How does a small protein grip an extended strand in which greasy side chains are interspersed with positive charges? This site on an Escherichia fimbrial chaperone presents both, along with backbone groups that need hydrogen-bond partners.

Target sequence: MSCRLQFRTRIKLFYRPAGLKGDIKSSPGELRFTRNGKQIKIDNPTVFNITFSDVFINGHEIEKSGMVPAKGSLNINLPAGVNSASQIKYNTINDFGSSGEYLTREIN

Starting minibinder, 88 residues: PSLPEEIISRIVEASIEVAEEYGDPDQEIVLDIQITFMLDENGNLTVKVVVNGEELFEQRLSAKLTREEVVRKVIERYREELVKFLLQ

Nothing here is measured: all structures and effects on binding are a model's predictions.

The binder's first strand pairs with the target from Arg4 to Tyr15, while its first helix lies against target Phe7, Thr9, Ile11 and Tyr15. The loop between helix and strand meets target Arg16, Val47, Phe48, Asn49 and Lys71. Each variant is made from, and compared with, the best design so far.

## Variant 1

Does the binder bind better with p.Leu31Val and p.Phe37Arg?

Prediction: No, far worse. These strand residues originally rest against target Leu13 and Phe7, respectively; the variant has no reliably modelled complex. Putting a charge beside the target's aromatic ring may be costly, but neither edit is tested alone.

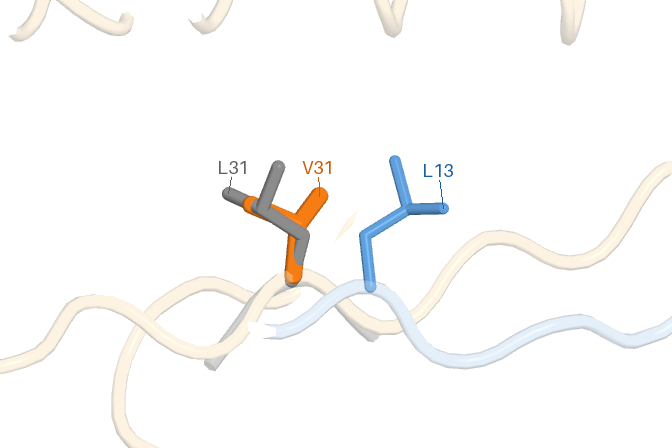
The p.Leu31Val edit beside target Leu13, with the old side chain gray, the new one orange and the target blue. In every panel, a dashed line is a polar contact in that particular model; the discussion ignores those that don't recur across predictions.

## Variant 2

What is the verdict on p.Gln27Ala and p.Gln34Glu?

Prediction: Neutral, so the starting design stays. In the binder's loop, Ala27 still touches target Val47 and Lys71. On its strand, Glu34 still lies against target Arg8, forming no salt bridge despite the opposite charges.

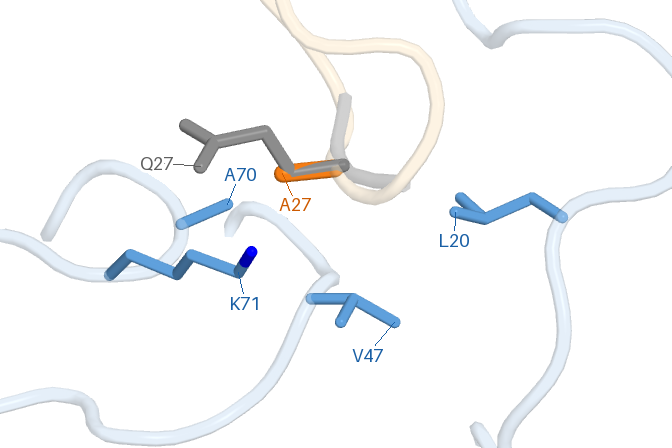
The p.Gln27Ala edit with target Val47, Ala70 and Lys71.

## Variant 3

Would I regret ordering p.Arg60Lys?

Prediction: Not really; modelled binding is about unchanged, and the edit is dropped. Arg60, on the binder's third strand, only grazes target Met1, and lysine makes no lasting contact, so little seems at stake.

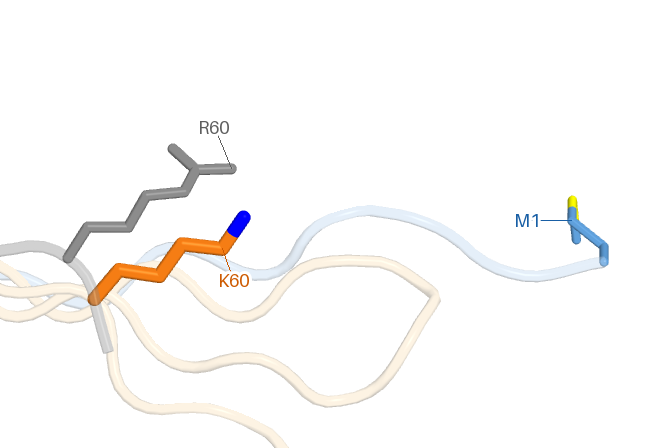
The p.Arg60Lys edit with target Met1.

## Variant 4

Are p.Glu20Ala and p.Phe37Leu harmful or helpful?

Prediction: Neither, apparently, and the starting design stays. Binder Ala20 keeps the helix's contact with target Tyr15, while binder Leu37 keeps both backbone pairing and packing with target Phe7. A nonaromatic hydrophobic side chain seems adequate there.

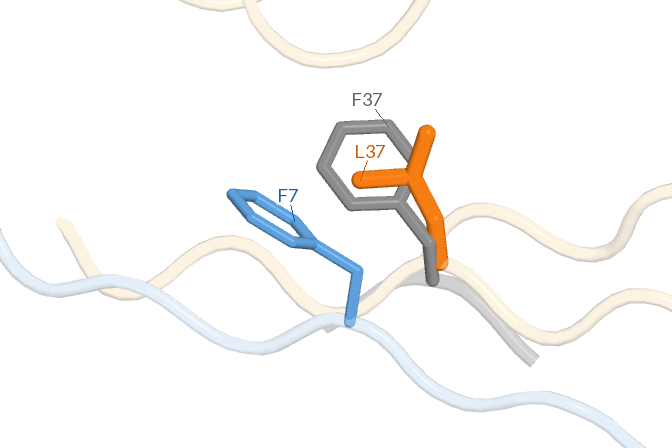
The p.Phe37Leu edit with target Phe7.

## Variant 5

Is the variant with p.Asp26Tyr and p.Val30Thr an improvement on the best design so far?

Prediction: No, a large step backward. Binder Asp26 is a loop residue at the interface's fringe, whereas binder Val30 nestles against target Lys12, Phe14 and Met67. The variant cannot be placed with confidence. A hydroxyl may suit that largely nonpolar patch poorly, though the bulky tyrosine could also be responsible.

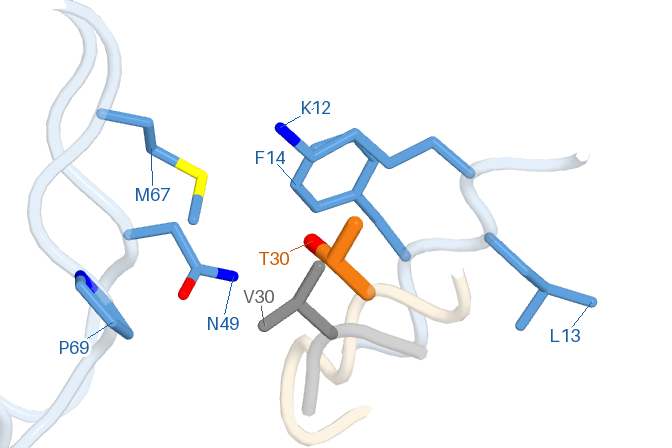
The p.Val30Thr edit, overlaid on the earlier design's pose, with target Lys12, Phe14 and Met67.

## Variant 6

Does the binder bind better with p.Val30Met and p.Leu31Glu?

Prediction: Yes, better, and both strand edits carry forward. Binder Met30 touches target Phe14 and Met67 but loses valine's contact with Lys12. Binder Glu31 keeps backbone pairing with target Leu13 without the packing, and binder Glu28 loses a hydrogen bond to target Asn49. Flexible methionine may fit its patch better, but these losses do not explain the gain.

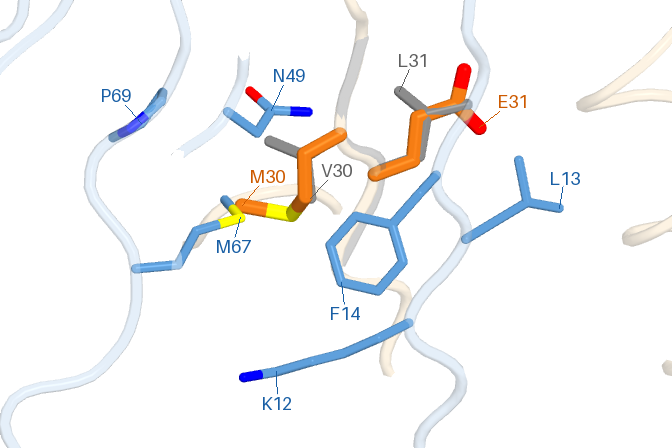
The p.Val30Met and p.Leu31Glu edits with target Lys12, Leu13, Phe14 and Met67.

## Variant 7

What is the verdict on p.Asp26Leu and p.Glu31Asp?

Prediction: Strongly detrimental. Binder position 26 still only brushes target Leu20 and Val47, and position 31 still pairs with target Leu13, so the contacts offer no explanation. Aspartate's low preference for strands could matter, as could its removal from the loop.

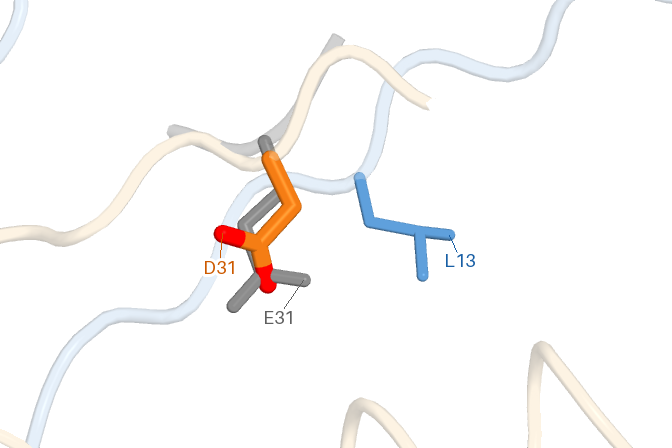
The p.Glu31Asp edit with target Leu13.

## Variant 8

Would I regret ordering p.Gln27Glu with p.Met30Val?

Prediction: Probably; modelled binding gets much worse. Binder position 27 loses its packing against target Val47 and Lys71 and its hydrogen bond to the target's Ala70 backbone. Binder Val30 still meets target Phe14 and Met67, making the loop edit the likelier cause, although this pair cannot settle it.

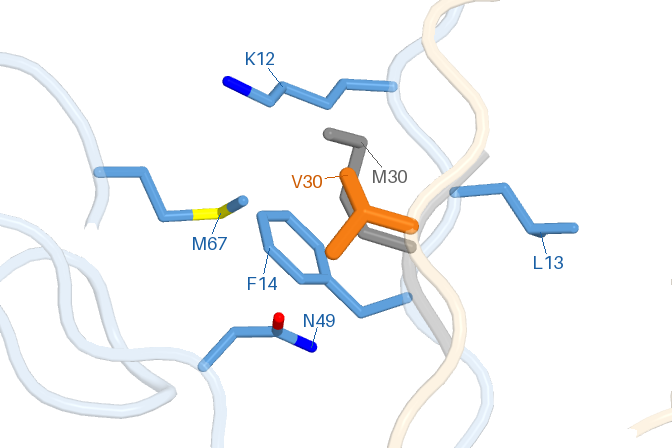
The p.Met30Val edit with target Lys12, Phe14 and Met67.

## Variant 9

Are p.Glu28Val and p.Leu39Ala harmful or helpful?

Prediction: Very harmful, apparently. Binder Glu28 ordinarily forms a salt bridge with target Arg16, rests on Phe48 and bonds to the backbones of Val47 and Asn49. Binder Leu39 pairs with and leans on target Leu5. No dependable complex emerges after the edits, perhaps because they weaken both ends of the paired strand.

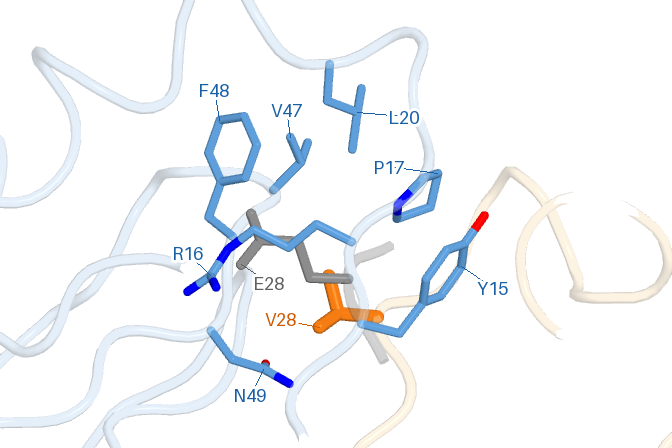
The p.Glu28Val edit with target Arg16, Val47, Phe48 and Asn49.

## Variant 10

Do p.Gln27Trp and p.Asp40Leu improve on the best design so far?

Prediction: No, they are a large step backward. Binder Trp27 touches target Val47, Ala70 and Lys71 but lacks glutamine's bond to the Ala70 backbone. At the strand's far end, binder Leu40 gains packing against target Met1 and Cys3, and binder Glu41 pairs with target Ser2. These additions may fail to offset the lost bond or the added bulk.

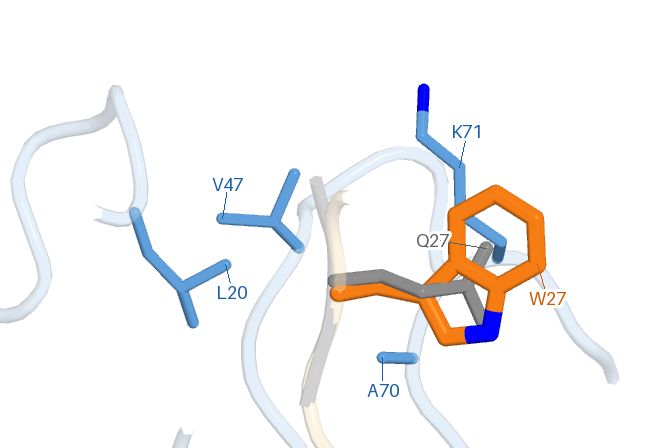
The p.Gln27Trp edit with target Val47, Ala70 and Lys71.

## Variant 11

Does the binder bind better with p.Ala19Leu?

Prediction: Yes, better, and the edit is kept. This helix position meets target Tyr15 before and after, but leucine probably covers the ring more fully. Binder Glu20 and Ile29 stop packing against that tyrosine, while binder Ile8 gains contact with target Ile11.

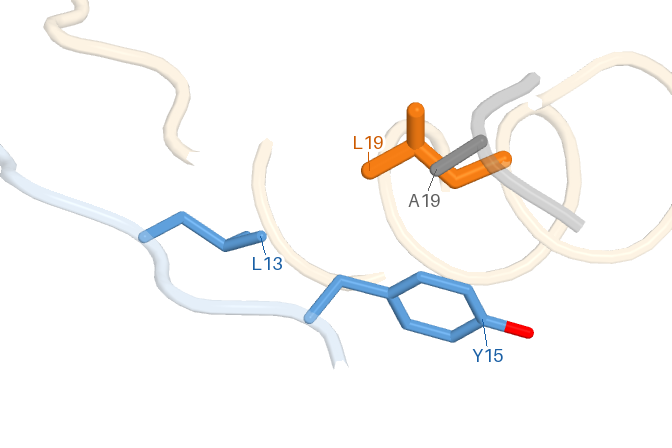
The p.Ala19Leu edit with target Leu13 and Tyr15.

## Variant 12

What is the verdict on p.Gln27Glu alone?

Prediction: Strongly detrimental. The binder's loop residue keeps contact with target Val47 but loses Lys71 and the bond to the Ala70 backbone. Glutamine's amide can donate a hydrogen bond to a carbonyl and glutamate cannot, which may explain why a nearby positive charge does not rescue it.

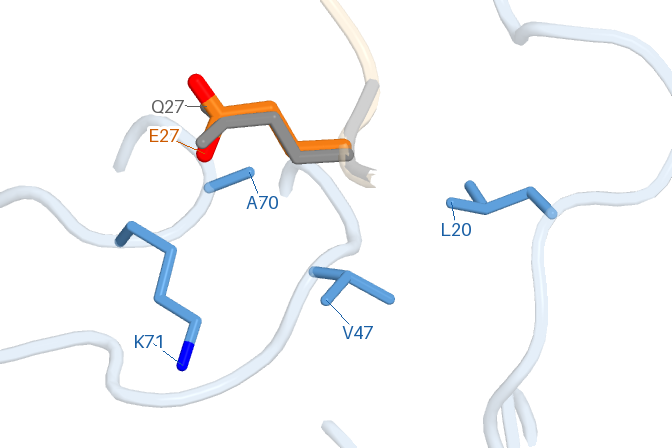
The p.Gln27Glu edit with target Val47, Ala70 and Lys71.

## Variant 13

Would I regret ordering p.Glu20Asp with p.Ile29Thr?

Prediction: No, modelled binding improves, and both edits carry forward. On the binder's helix, Glu20 hardly reaches target Tyr15, whereas Asp20 hydrogen-bonds to it through both backbone and side chain. Binder Thr29 retains strand pairing with the same tyrosine. The new bonds plausibly help, but the edits' contributions cannot be separated.

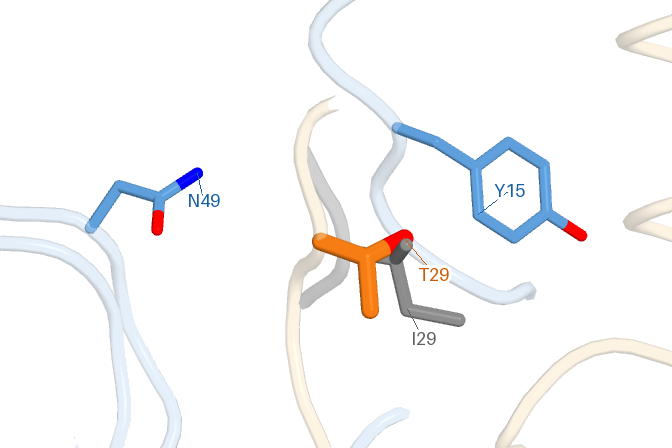
The p.Ile29Thr edit with target Tyr15 and Asn49.

## Variant 14

Are p.Pro4Leu and p.Leu39Glu harmful or helpful?

Prediction: Helpful, apparently, and both are kept. Binder Leu4 maintains the helix's contact with target Phe7. Binder Glu39 gives up packing against target Leu5 but keeps the backbone pairing, and binder Glu41 gains a backbone bond with target Cys3. Either better coverage of the ring or extended pairing could account for the gain.

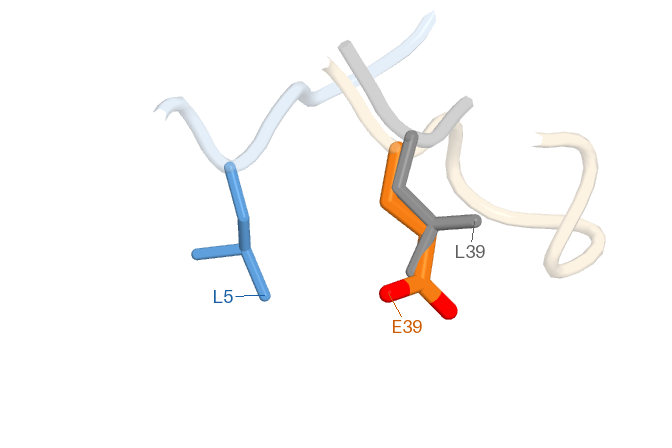
The p.Leu39Glu edit with target Leu5.

## Variant 15

Is p.Phe37Tyr an improvement on the best design so far?

Prediction: No, a step backward. Binder Tyr37 keeps backbone pairing with target Phe7 but no longer packs against it. Binder Glu41 also loses its backbone pairing and packing with target Cys3, although binder Glu39 gains pairing with target Arg4. The added hydroxyl seems ill suited to this nonpolar contact.

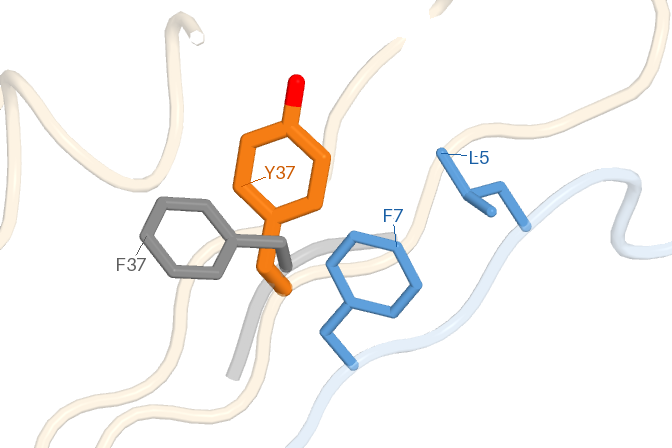
The p.Phe37Tyr edit with target Leu5 and Phe7.

## Variant 16

Does the binder bind better with p.Glu28Asp and p.Gln34Arg?

Prediction: No, about the same, so neither is kept. Binder Asp28 preserves the salt bridge to target Arg16 and the bonds to the Val47 and Asn49 backbones, suggesting that a shorter acid suffices. Binder Arg34, like the glutamine it replaces, lies against target Arg10, and the variant seems to tolerate the neighboring like charges.

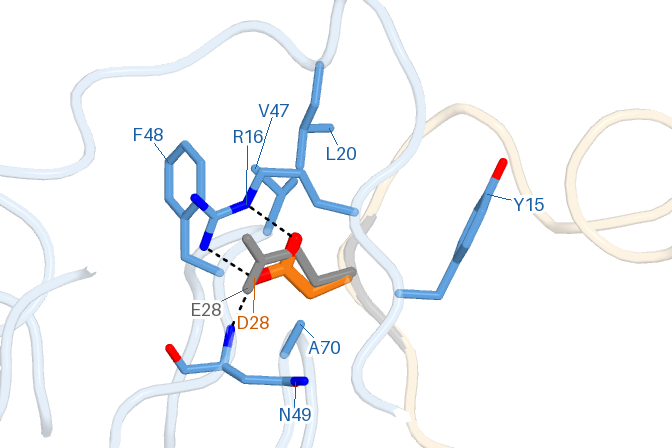
The p.Glu28Asp edit with target Arg16, Val47, Phe48 and Asn49.

## Variant 17

What is the verdict on p.Gln27Ala and p.Glu31Leu?

Prediction: Detrimental. Binder Ala27 still touches target Val47 and Lys71 but loses the Ala70 bond, while binder Leu31 keeps glutamate's contacts with target Leu13. Binder Asp24 gains a salt bridge to target Lys71. Alanine may cost more here than in variant 2 because the starting design has no such Ala70 bond to lose, though the leucine could also contribute.

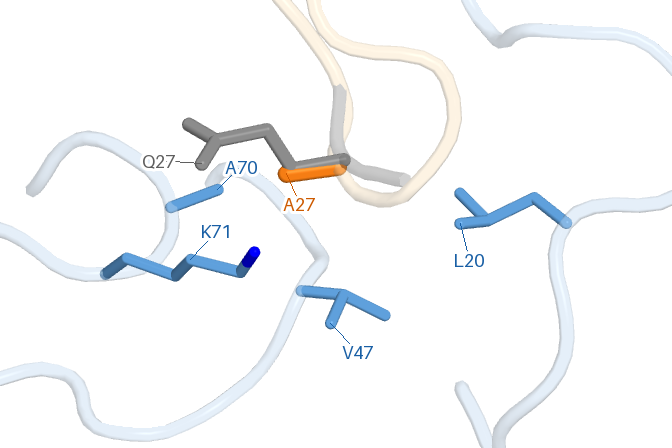
The p.Gln27Ala edit with target Val47, Ala70 and Lys71.

## Variant 18

Would I regret ordering p.Glu31Ile with p.Met38Lys?

Prediction: Not really; modelled binding is about unchanged, and neither is kept. On the binder's strand, Ile31 retains pairing and packing with target Leu13, and Lys38 still meets target Gln6. Binder Gln27 trades its hydrogen bond to target Ala70 for packing, so that bond is apparently not always essential.

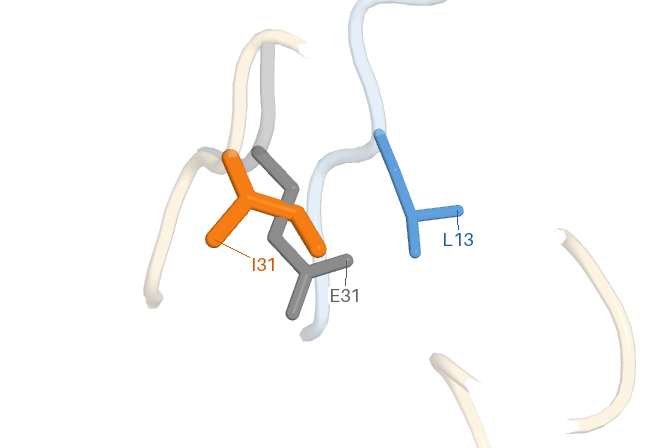
The p.Glu31Ile edit with target Leu13.

## Variant 19

Is p.Glu28Leu harmful or helpful?

Prediction: Very harmful, apparently. Binder Leu28 still touches target Arg16 but loses the salt bridge, the Phe48 contact and the bonds to Val47 and Asn49. Neighboring binder Gln27 also lets go of target Val47, Ala70 and Lys71, suggesting that the acid anchors this stretch of loop.

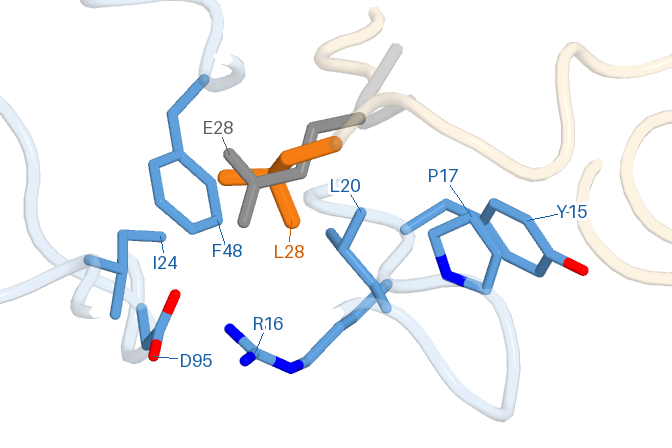
The p.Glu28Leu edit with target Tyr15, Arg16 and Phe48.

## What the target wants

The best design overall is variant 14, which carries p.Pro4Leu, p.Ala19Leu, p.Glu20Asp, p.Ile29Thr, p.Val30Met, p.Leu31Glu and p.Leu39Glu. It is predicted to be far better than the start, with a confidently modelled interface.

Final sequence: PSLLEEIISRIVEASIEVLDEYGDPDQETMEDIQITFMEDENGNLTVKVVVNGEELFEQRLSAKLTREEVVRKVIERYREELVKFLLQ

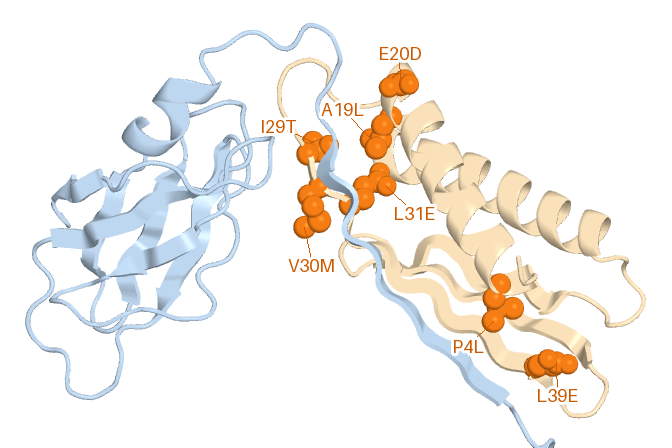
The final complex, with the target pale blue, the binder pale orange and side chains that differ from the start as orange spheres.

The predictions favor a binder strand that pairs along the target from Leu5 to Tyr15, preceded by a well-anchored loop. That loop does best with glutamine at binder position 27, beside target Ala70 and Lys71, and an acid at position 28, facing target Arg16.

They also favor nonpolar side chains against the target's rings: leucine at binder position 19 for Tyr15, and phenylalanine or leucine at 37 for Phe7. Binder Met30, Leu4 and the hydrogen-bonding Asp20 also meet target rings, though each arrives alongside another edit. Binder positions 31 and 39 keep their backbone pairing as glutamate, so a hydrophobic side chain seems optional there.

Single edits argue against glutamate at binder position 27, leucine at 28 and tyrosine at 37. Paired edits warn, less certainly, against tryptophan at 27, valine at 28, threonine at 30, aspartate at 31, arginine at 37 and bulky replacements for Asp26.